The target is an archaeal ACT domain-containing protein: MHKVDVVKLDSKGRILIPIDIRKTLGLREGMYLLLVADSERNEVRLTPFIDSGVKLARITVGLKDAPGALARIAGILAEIGVDLLFSESRTIRRGEEAEWIAVADLTNCNLDLDTMKEKLLADGRAISVRIEVYK

The starting binder is a nanobody: QVQLQESGGGLVQPGGSLRLSCAASGSIFGIEFLGWYRQPPGKQREWVATIASNGETGYADSVKGRFAISRDNAKNTVYLQMNDLKPEDTAVYYCNALRIYRNSWGQGTQVTVSS

A model of the two together, with the target as the first chain:
Amino acid sequence: MHKVDVVKLDSKGRILIPIDIRKTLGLREGMYLLLVADSERNEVRLTPFIDSGVKLARITVGLKDAPGALARIAGILAEIGVDLLFSESRTIRRGEEAEWIAVADLTNCNLDLDTMKEKLLADGRAISVRIEVYK
Amino acid sequence: QVQLQESGGGLVQPGGSLRLSCAASGSIFGIEFLGWYRQPPGKQREWVATIASNGETGYADSVKGRFAISRDNAKNTVYLQMNDLKPEDTAVYYCNALRIYRNSWGQGTQVTVSS
């Protein structure tokens, strides 16, 4: 059975998810939600994370636009215990440079950020790495 | 949600071949990265191979040219063809799916390479 309601954006672009929907979906204060905007459908999807208290980061990787480059990066991330919640790649310069952006859960990663960057640059063959932890 | 079960491990002589399978309890269509990892005796788990949703593959240097990863979305199965096996390939092999929310890992299958 679908729950339906109408909500109004305020002047800062906020909405209040109605309390009956929050209770039905188990949404609690402090939870992170993955927000994905689909401009073709004119929709926003919000997906709650199952585990609370997770350490989330945005990882941006510059890599050579070559076969297998992204698969190598993803393999290294999983090896070090990084969970990927969202990812998207785009070609910056075809045949030369691509960019990969991910929302990642670092909770089970036992490496500090500098060590993660070094591993992605070395073993992952990344051109550049930026890791920004969500507050 | 996706549960992974590895199979196909066993004892094989050096130079031999094995094909590992990883059956998923749900659809693997749309899972961006599927991979194989291994844990040699007394060592940390290490990356072996990854296949992206667009079919591109990546391999660890130690297995490049000998191992091939593939996926069959219709059967919800990921494969690892291992050729020219060496004693250093002895490990428990794990399947992994990187999906929205978290990684899903299988329980592992033992591969032993010895004469």

Numbering runs sequentially along each chain, without an antibody scheme. The site is a target helix spanning Leu70 to Glu79 and the neighboring strand, Asp83 to Glu88. Binder Phe33, Tyr37 and Trp47 lie against the helix, binder Asp61 forms salt bridges with target Arg72 and Arg125, and the CDR3 loop reaches the strand.

Structures and binding outcomes here are all computed, with nothing measured. Each candidate is built on the best design so far, the baseline, and compared with it.

Q: What do A52L and T57I do in CDR2? Binder Ala52 has no consistent contact, and Thr57 grazes target Gly68 and Ala71.

A: Computed binding is about the same, so neither is kept. Leu52 reaches target Leu70 and Ala71, while Ile57 stays peripheral. The added contact brings no clear gain in this pairing.

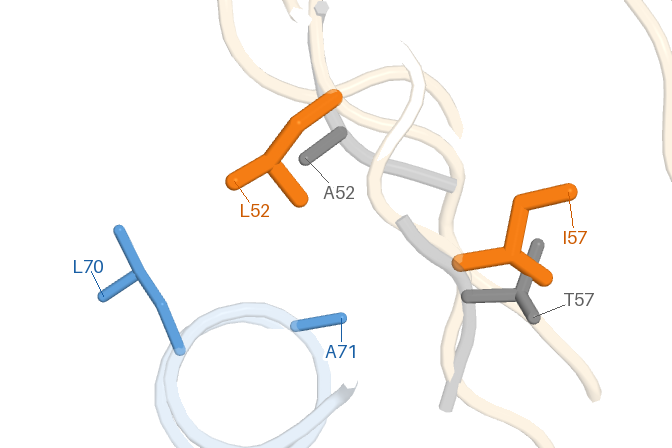
A52L and T57I beside target Leu70 and Ala71, with old side chains gray, new ones orange and target residues blue. Only one of the repeated predictions is pictured each time, with dashes for its possible hydrogen bonds; only those that persist from model to model count as bonds in the text.

Q: How about T50S with Y101I? Binder Thr50, in CDR2, rests on target Ala71, and Tyr101, in CDR3, on target Thr47.

A: The candidate is predicted to bind much more weakly and is dropped. It has no reliable pose. Both side chains shrink, so lost packing is a possible cause.

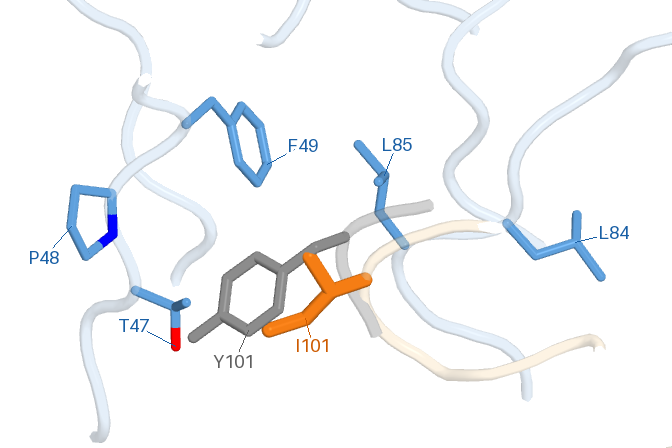
Y101I near target Thr47, Phe49 and Leu85.

Q: And T50F with I100Y? Binder Thr50 touches target Ala71, while Ile100, in CDR3, skims target Leu84 and Leu85.

A: Computed binding goes down sharply, and the baseline stays. The placement is uncertain, but a ring at position 50 may crowd the helix.

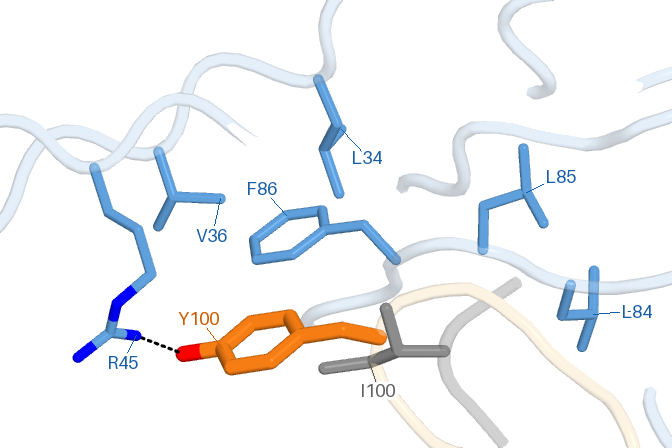
I100Y near target Leu84, Leu85 and Phe86.

Q: What happens with R102F and N103F in CDR3? Binder Arg102 lightly touches target Asp51, Asp83 and Leu84. Binder Asn103 hydrogen-bonds to target Asp83 and the Val82 backbone.

A: This candidate is less likely to bind, by the model, and is set aside. No dependable pose emerges. Two oily rings may suit this acidic patch poorly.

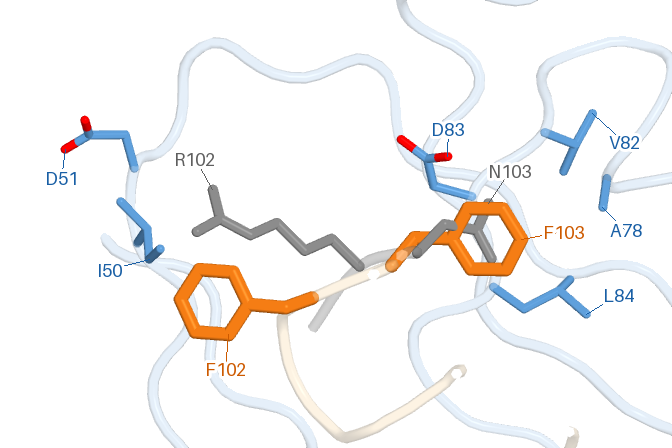
R102F and N103F near target Asp51, Val82 and Asp83.

Q: What does N103R do alone, replacing the asparagine bonded to target Val82 and Asp83?

A: It is expected to reduce affinity, so Asn103 stays. Arginine looks like a natural partner for aspartate, but the model cannot place this binder firmly. The side chain may be too long.

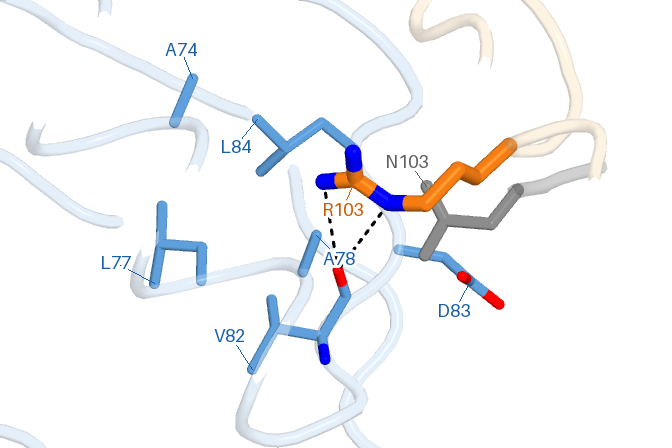
N103R near target Ala78, Val82 and Asp83.

Q: What about E32Q and Y101F? Binder Glu32, in CDR1, hydrogen-bonds to target Ser87, and Tyr101 leans on target Thr47.

A: Predicted binding holds level, and the baseline stands. Both contacts survive, suggesting that neither the charge at 32 nor the hydroxyl at 101 is essential.

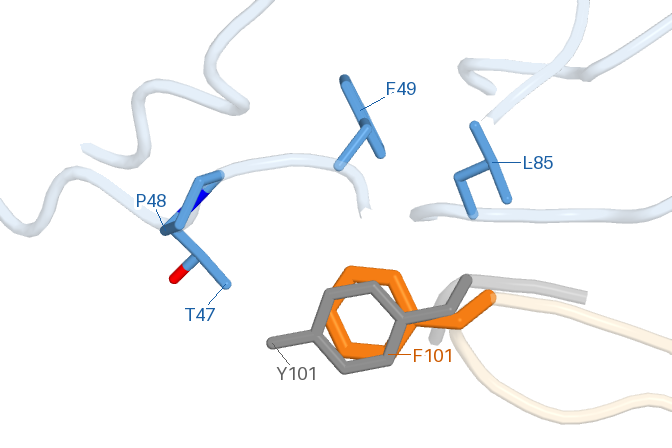
Y101F near target Thr47, Phe49 and Leu85.

Q: How do F33Y and N103H fare? Binder Phe33, in CDR1, nestles among target Leu70, Ala71, Ala74 and Leu84, while Asn103 bonds to target Val82 and Asp83.

A: The pair is far inferior by the score and is discarded, with no trustworthy pose. Burying a hydroxyl in a hydrophobic patch could be costly, as could a ring at 103.

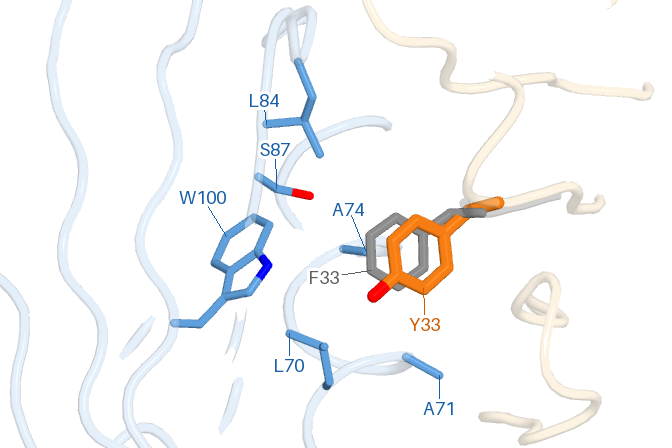
F33Y, laid onto the baseline's pose, with target Leu70, Ala74 and Leu84.

Q: What if A52L is paired with R99E? Binder Ala52 lacks a steady partner, and Arg99, in CDR3, only brushes target Leu84.

A: Computed binding goes up, and this becomes the baseline. Leu52 again covers target Leu70 and Ala71, while Glu99 hardly touches the target. Binder Tyr101 gains contact with target Leu85, and Asn103 shifts toward target Ala78. Since A52L made no clear difference alongside T57I, the charge reversal may be helping CDR3 settle, alone or together with the leucine.

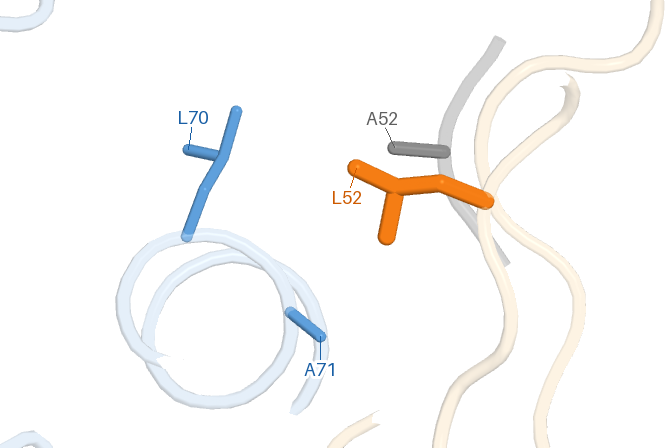
A52L beside target Leu70 and Ala71.

Q: What follows from I100A and N103E? Binder Ile100 grazes target Leu84 and Leu85, and Asn103 now hydrogen-bonds with target Ala78 and Asp83.

A: Much weaker binding is predicted, and both are dropped. The pose is unresolved, though a longer, acidic side chain near target Asp83 could be crowded or repelled.

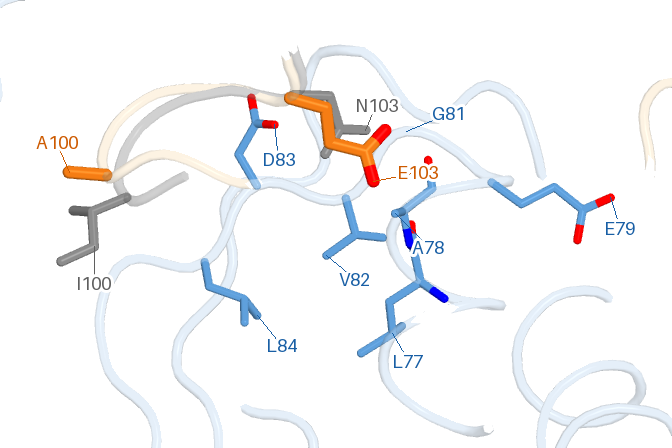
I100A and N103E, laid onto the baseline's pose, with target Ala78, Asp83 and Leu84.

Q: How about T50F with L98F? Binder Thr50 meets target Ala71, and Leu98, in CDR3, lies against target Ala78 and Leu84.

A: By the model, this candidate is far less likely to bind, so the baseline holds. There is no reliable pose, but these positions may lack room for rings.

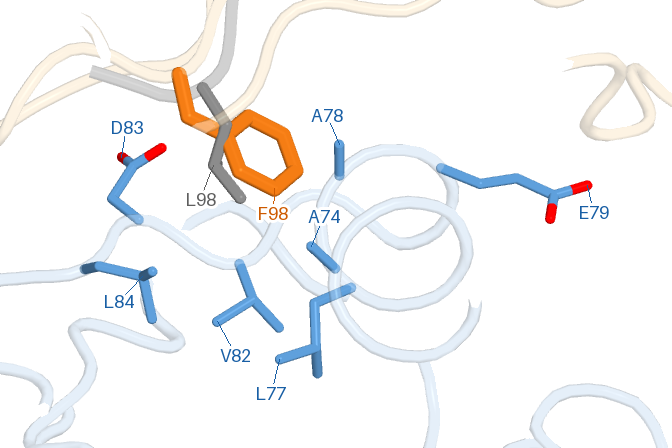
L98F, laid onto the baseline's pose, with target Ala74, Ala78 and Leu84.

Q: What does L98Q do to that same leucine beside target Ala78 and Leu84?

A: It is expected to enhance affinity and joins the baseline. Gln98 keeps contact with target Leu84, while binder Asn103 leaves target Ala78 and regains a hydrogen bond to Asp83. A flexible, polar side chain may suit the strand's edge, where backbone groups offer hydrogen bonds.

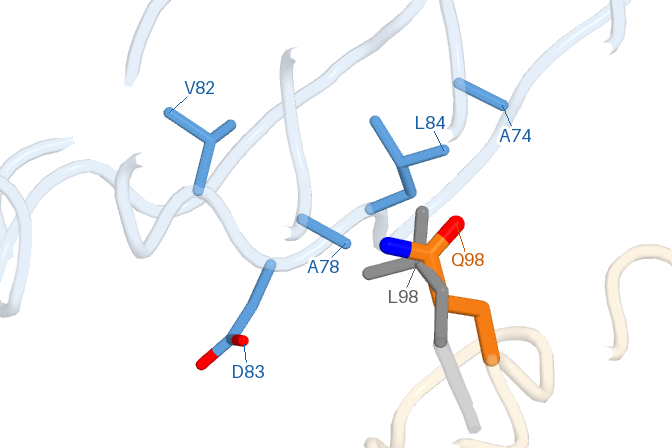
L98Q near target Ala78, Asp83 and Leu84.

Q: What about E32K and N103G? Binder Glu32 now has no stable contact, and Asn103 hydrogen-bonds to target Asp83.

A: The candidate is predicted to bind more tightly, and both mutations carry forward. Lys32 bonds to the backbone of target Ser87, Gly103 scarcely touches target Asp83, and binder Trp105 gains contact with target Ala78. The new bond, the room left by glycine, or both could be responsible.

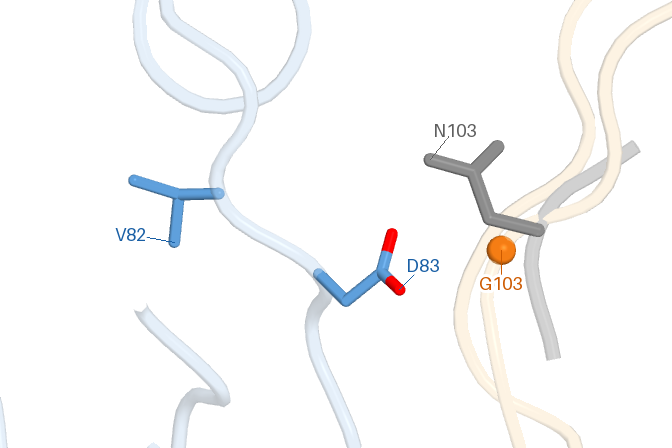
N103G beside target Val82 and Asp83.

Q: What do T57Y and I100N change? Binder Thr57 skims target Gly68 and Ala71, and Ile100 brushes target Leu85.

A: The pair is superior by the score and becomes the baseline. Tyr57 remains marginal and Asn100 has no steady partner, so their own contacts do not explain the gain. Binder Glu99 now lies against target Leu85, hinting at an indirect effect.

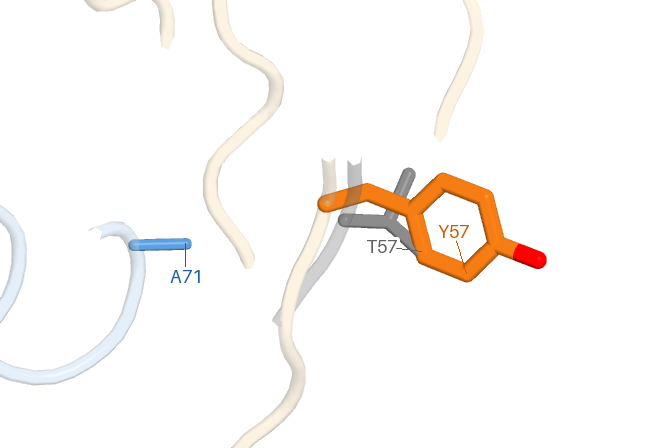
T57Y near target Ala71.

Q: What happens with L52R, where the binder's leucine covers target Leu70 and Ala71?

A: Computed binding goes down steeply, so Leu52 stays. No firm pose is found. The likely problem is a long, charged side chain on a hydrophobic surface.

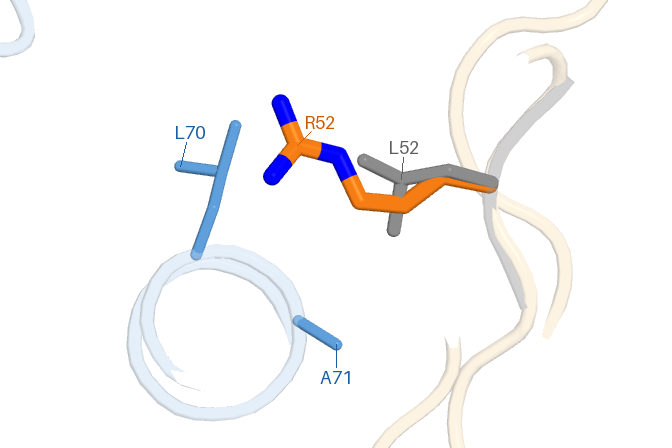
L52R, laid onto the baseline's pose, with target Leu70 and Ala71.

Q: How do F33H and Y59F fare? Binder Phe33 touches target Leu70, Ala74, Leu84 and Trp100. Binder Tyr59, in CDR2, bonds through its backbone to target Arg72.

A: They are expected to reduce affinity and are not kept. Phe59 preserves the backbone bond, but His33 retains only target Ala74. Lost hydrophobic packing at 33 is the likelier cause.

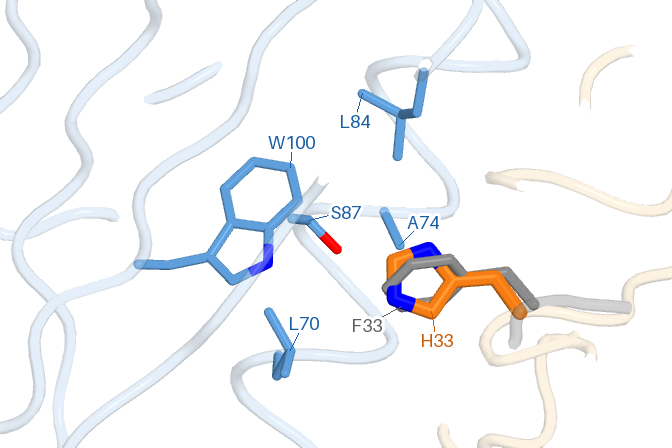
F33H near target Leu70, Ala74, Leu84 and Trp100.

Q: And Y57F, where the binder's tyrosine grazes target Gly68 and Ala71?

A: Predicted binding is essentially unchanged, and Tyr57 remains. Phenylalanine makes the same glancing contacts, so the hydroxyl seems unimportant.

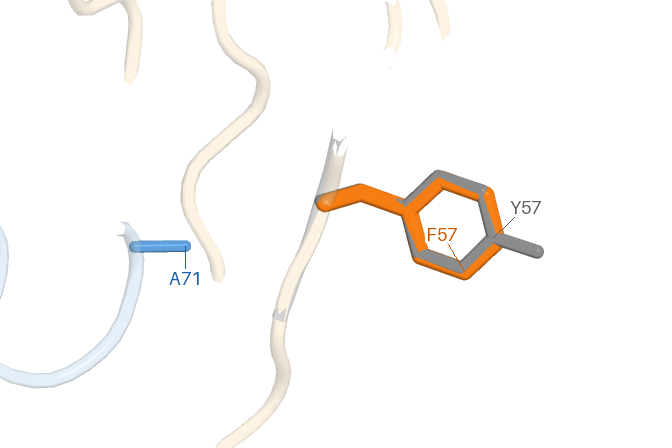
Y57F near target Ala71.

Q: What do T50I and E99P do? Binder Thr50 rests on target Ala71. Binder Glu99 now runs along target Leu85, Phe86 and Ser87, hydrogen-bonding to the serine.

A: This candidate is predicted to bind more weakly and is dropped. Ile50 adds contact with target Ala74, and Pro99 lies along target Leu84 to Phe86 without the Ser87 bonds. Binder Tyr37 and Tyr59 also lose their hydrogen bonds to the helix. The new packing probably fails to repay those losses.

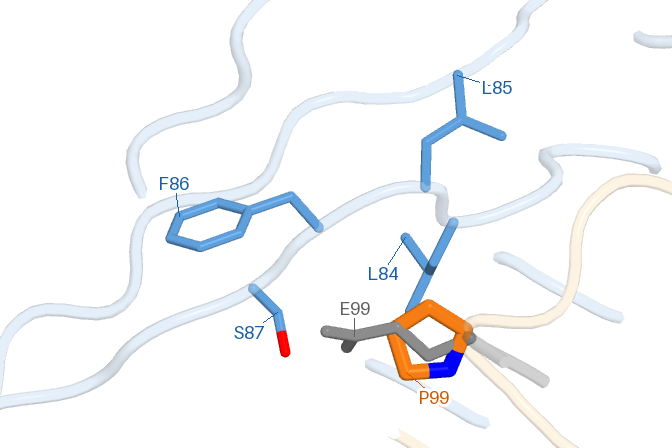
E99P along target Leu84, Leu85, Phe86 and Ser87.

The best design carries E32K, A52L, T57Y, L98Q, R99E, I100N and N103G. Its interface is confidently modelled, and it is predicted to bind much more tightly than the start: QVQLQESGGGLVQPGGSLRLSCAASGSIFGIKFLGWYRQPPGKQREWVATILSNGEYGYADSVKGRFAISRDNAKNTVYLQMNDLKPEDTAVYYCNAQENYRGSWGQGTQVTVSS

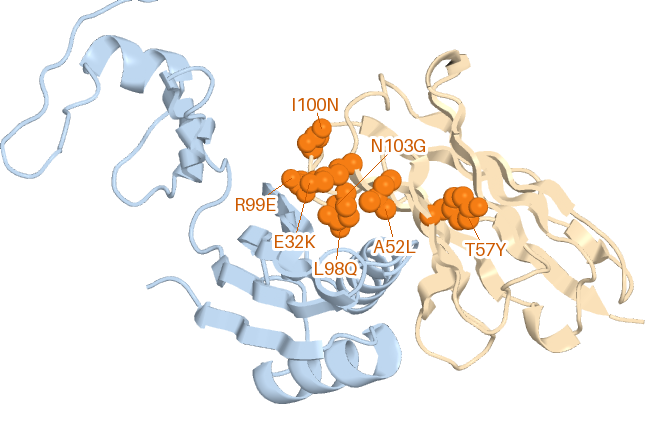
The final complex, with the target pale blue, the binder pale orange and mutated side chains as orange spheres.

On the helix, the predictions favor hydrophobic cover: binder Phe33 over target Leu70, Ala74 and the nearby Leu84 and Trp100, with binder Leu52 and Thr50 at target Ala71. Binder Tyr37, Trp47 and Trp105 add aromatic packing, and Asp61 pairs with target Arg72 and Arg125, though these framework positions were never varied.

Along the strand, they favor polar partners. Binder Gln98 bonds to the backbone of target Leu84, binder Lys32 and Glu99 bond to target Ser87, and binder Arg102 forms salt bridges with target Asp51 and Asp105. Binder position 103 appears best kept small.

The predictions argue against arginine at binder position 52 and anything larger than asparagine at 103. They also discourage polar rings at 33, proline at 99 and replacing Thr50, although each of those was tried only alongside another mutation.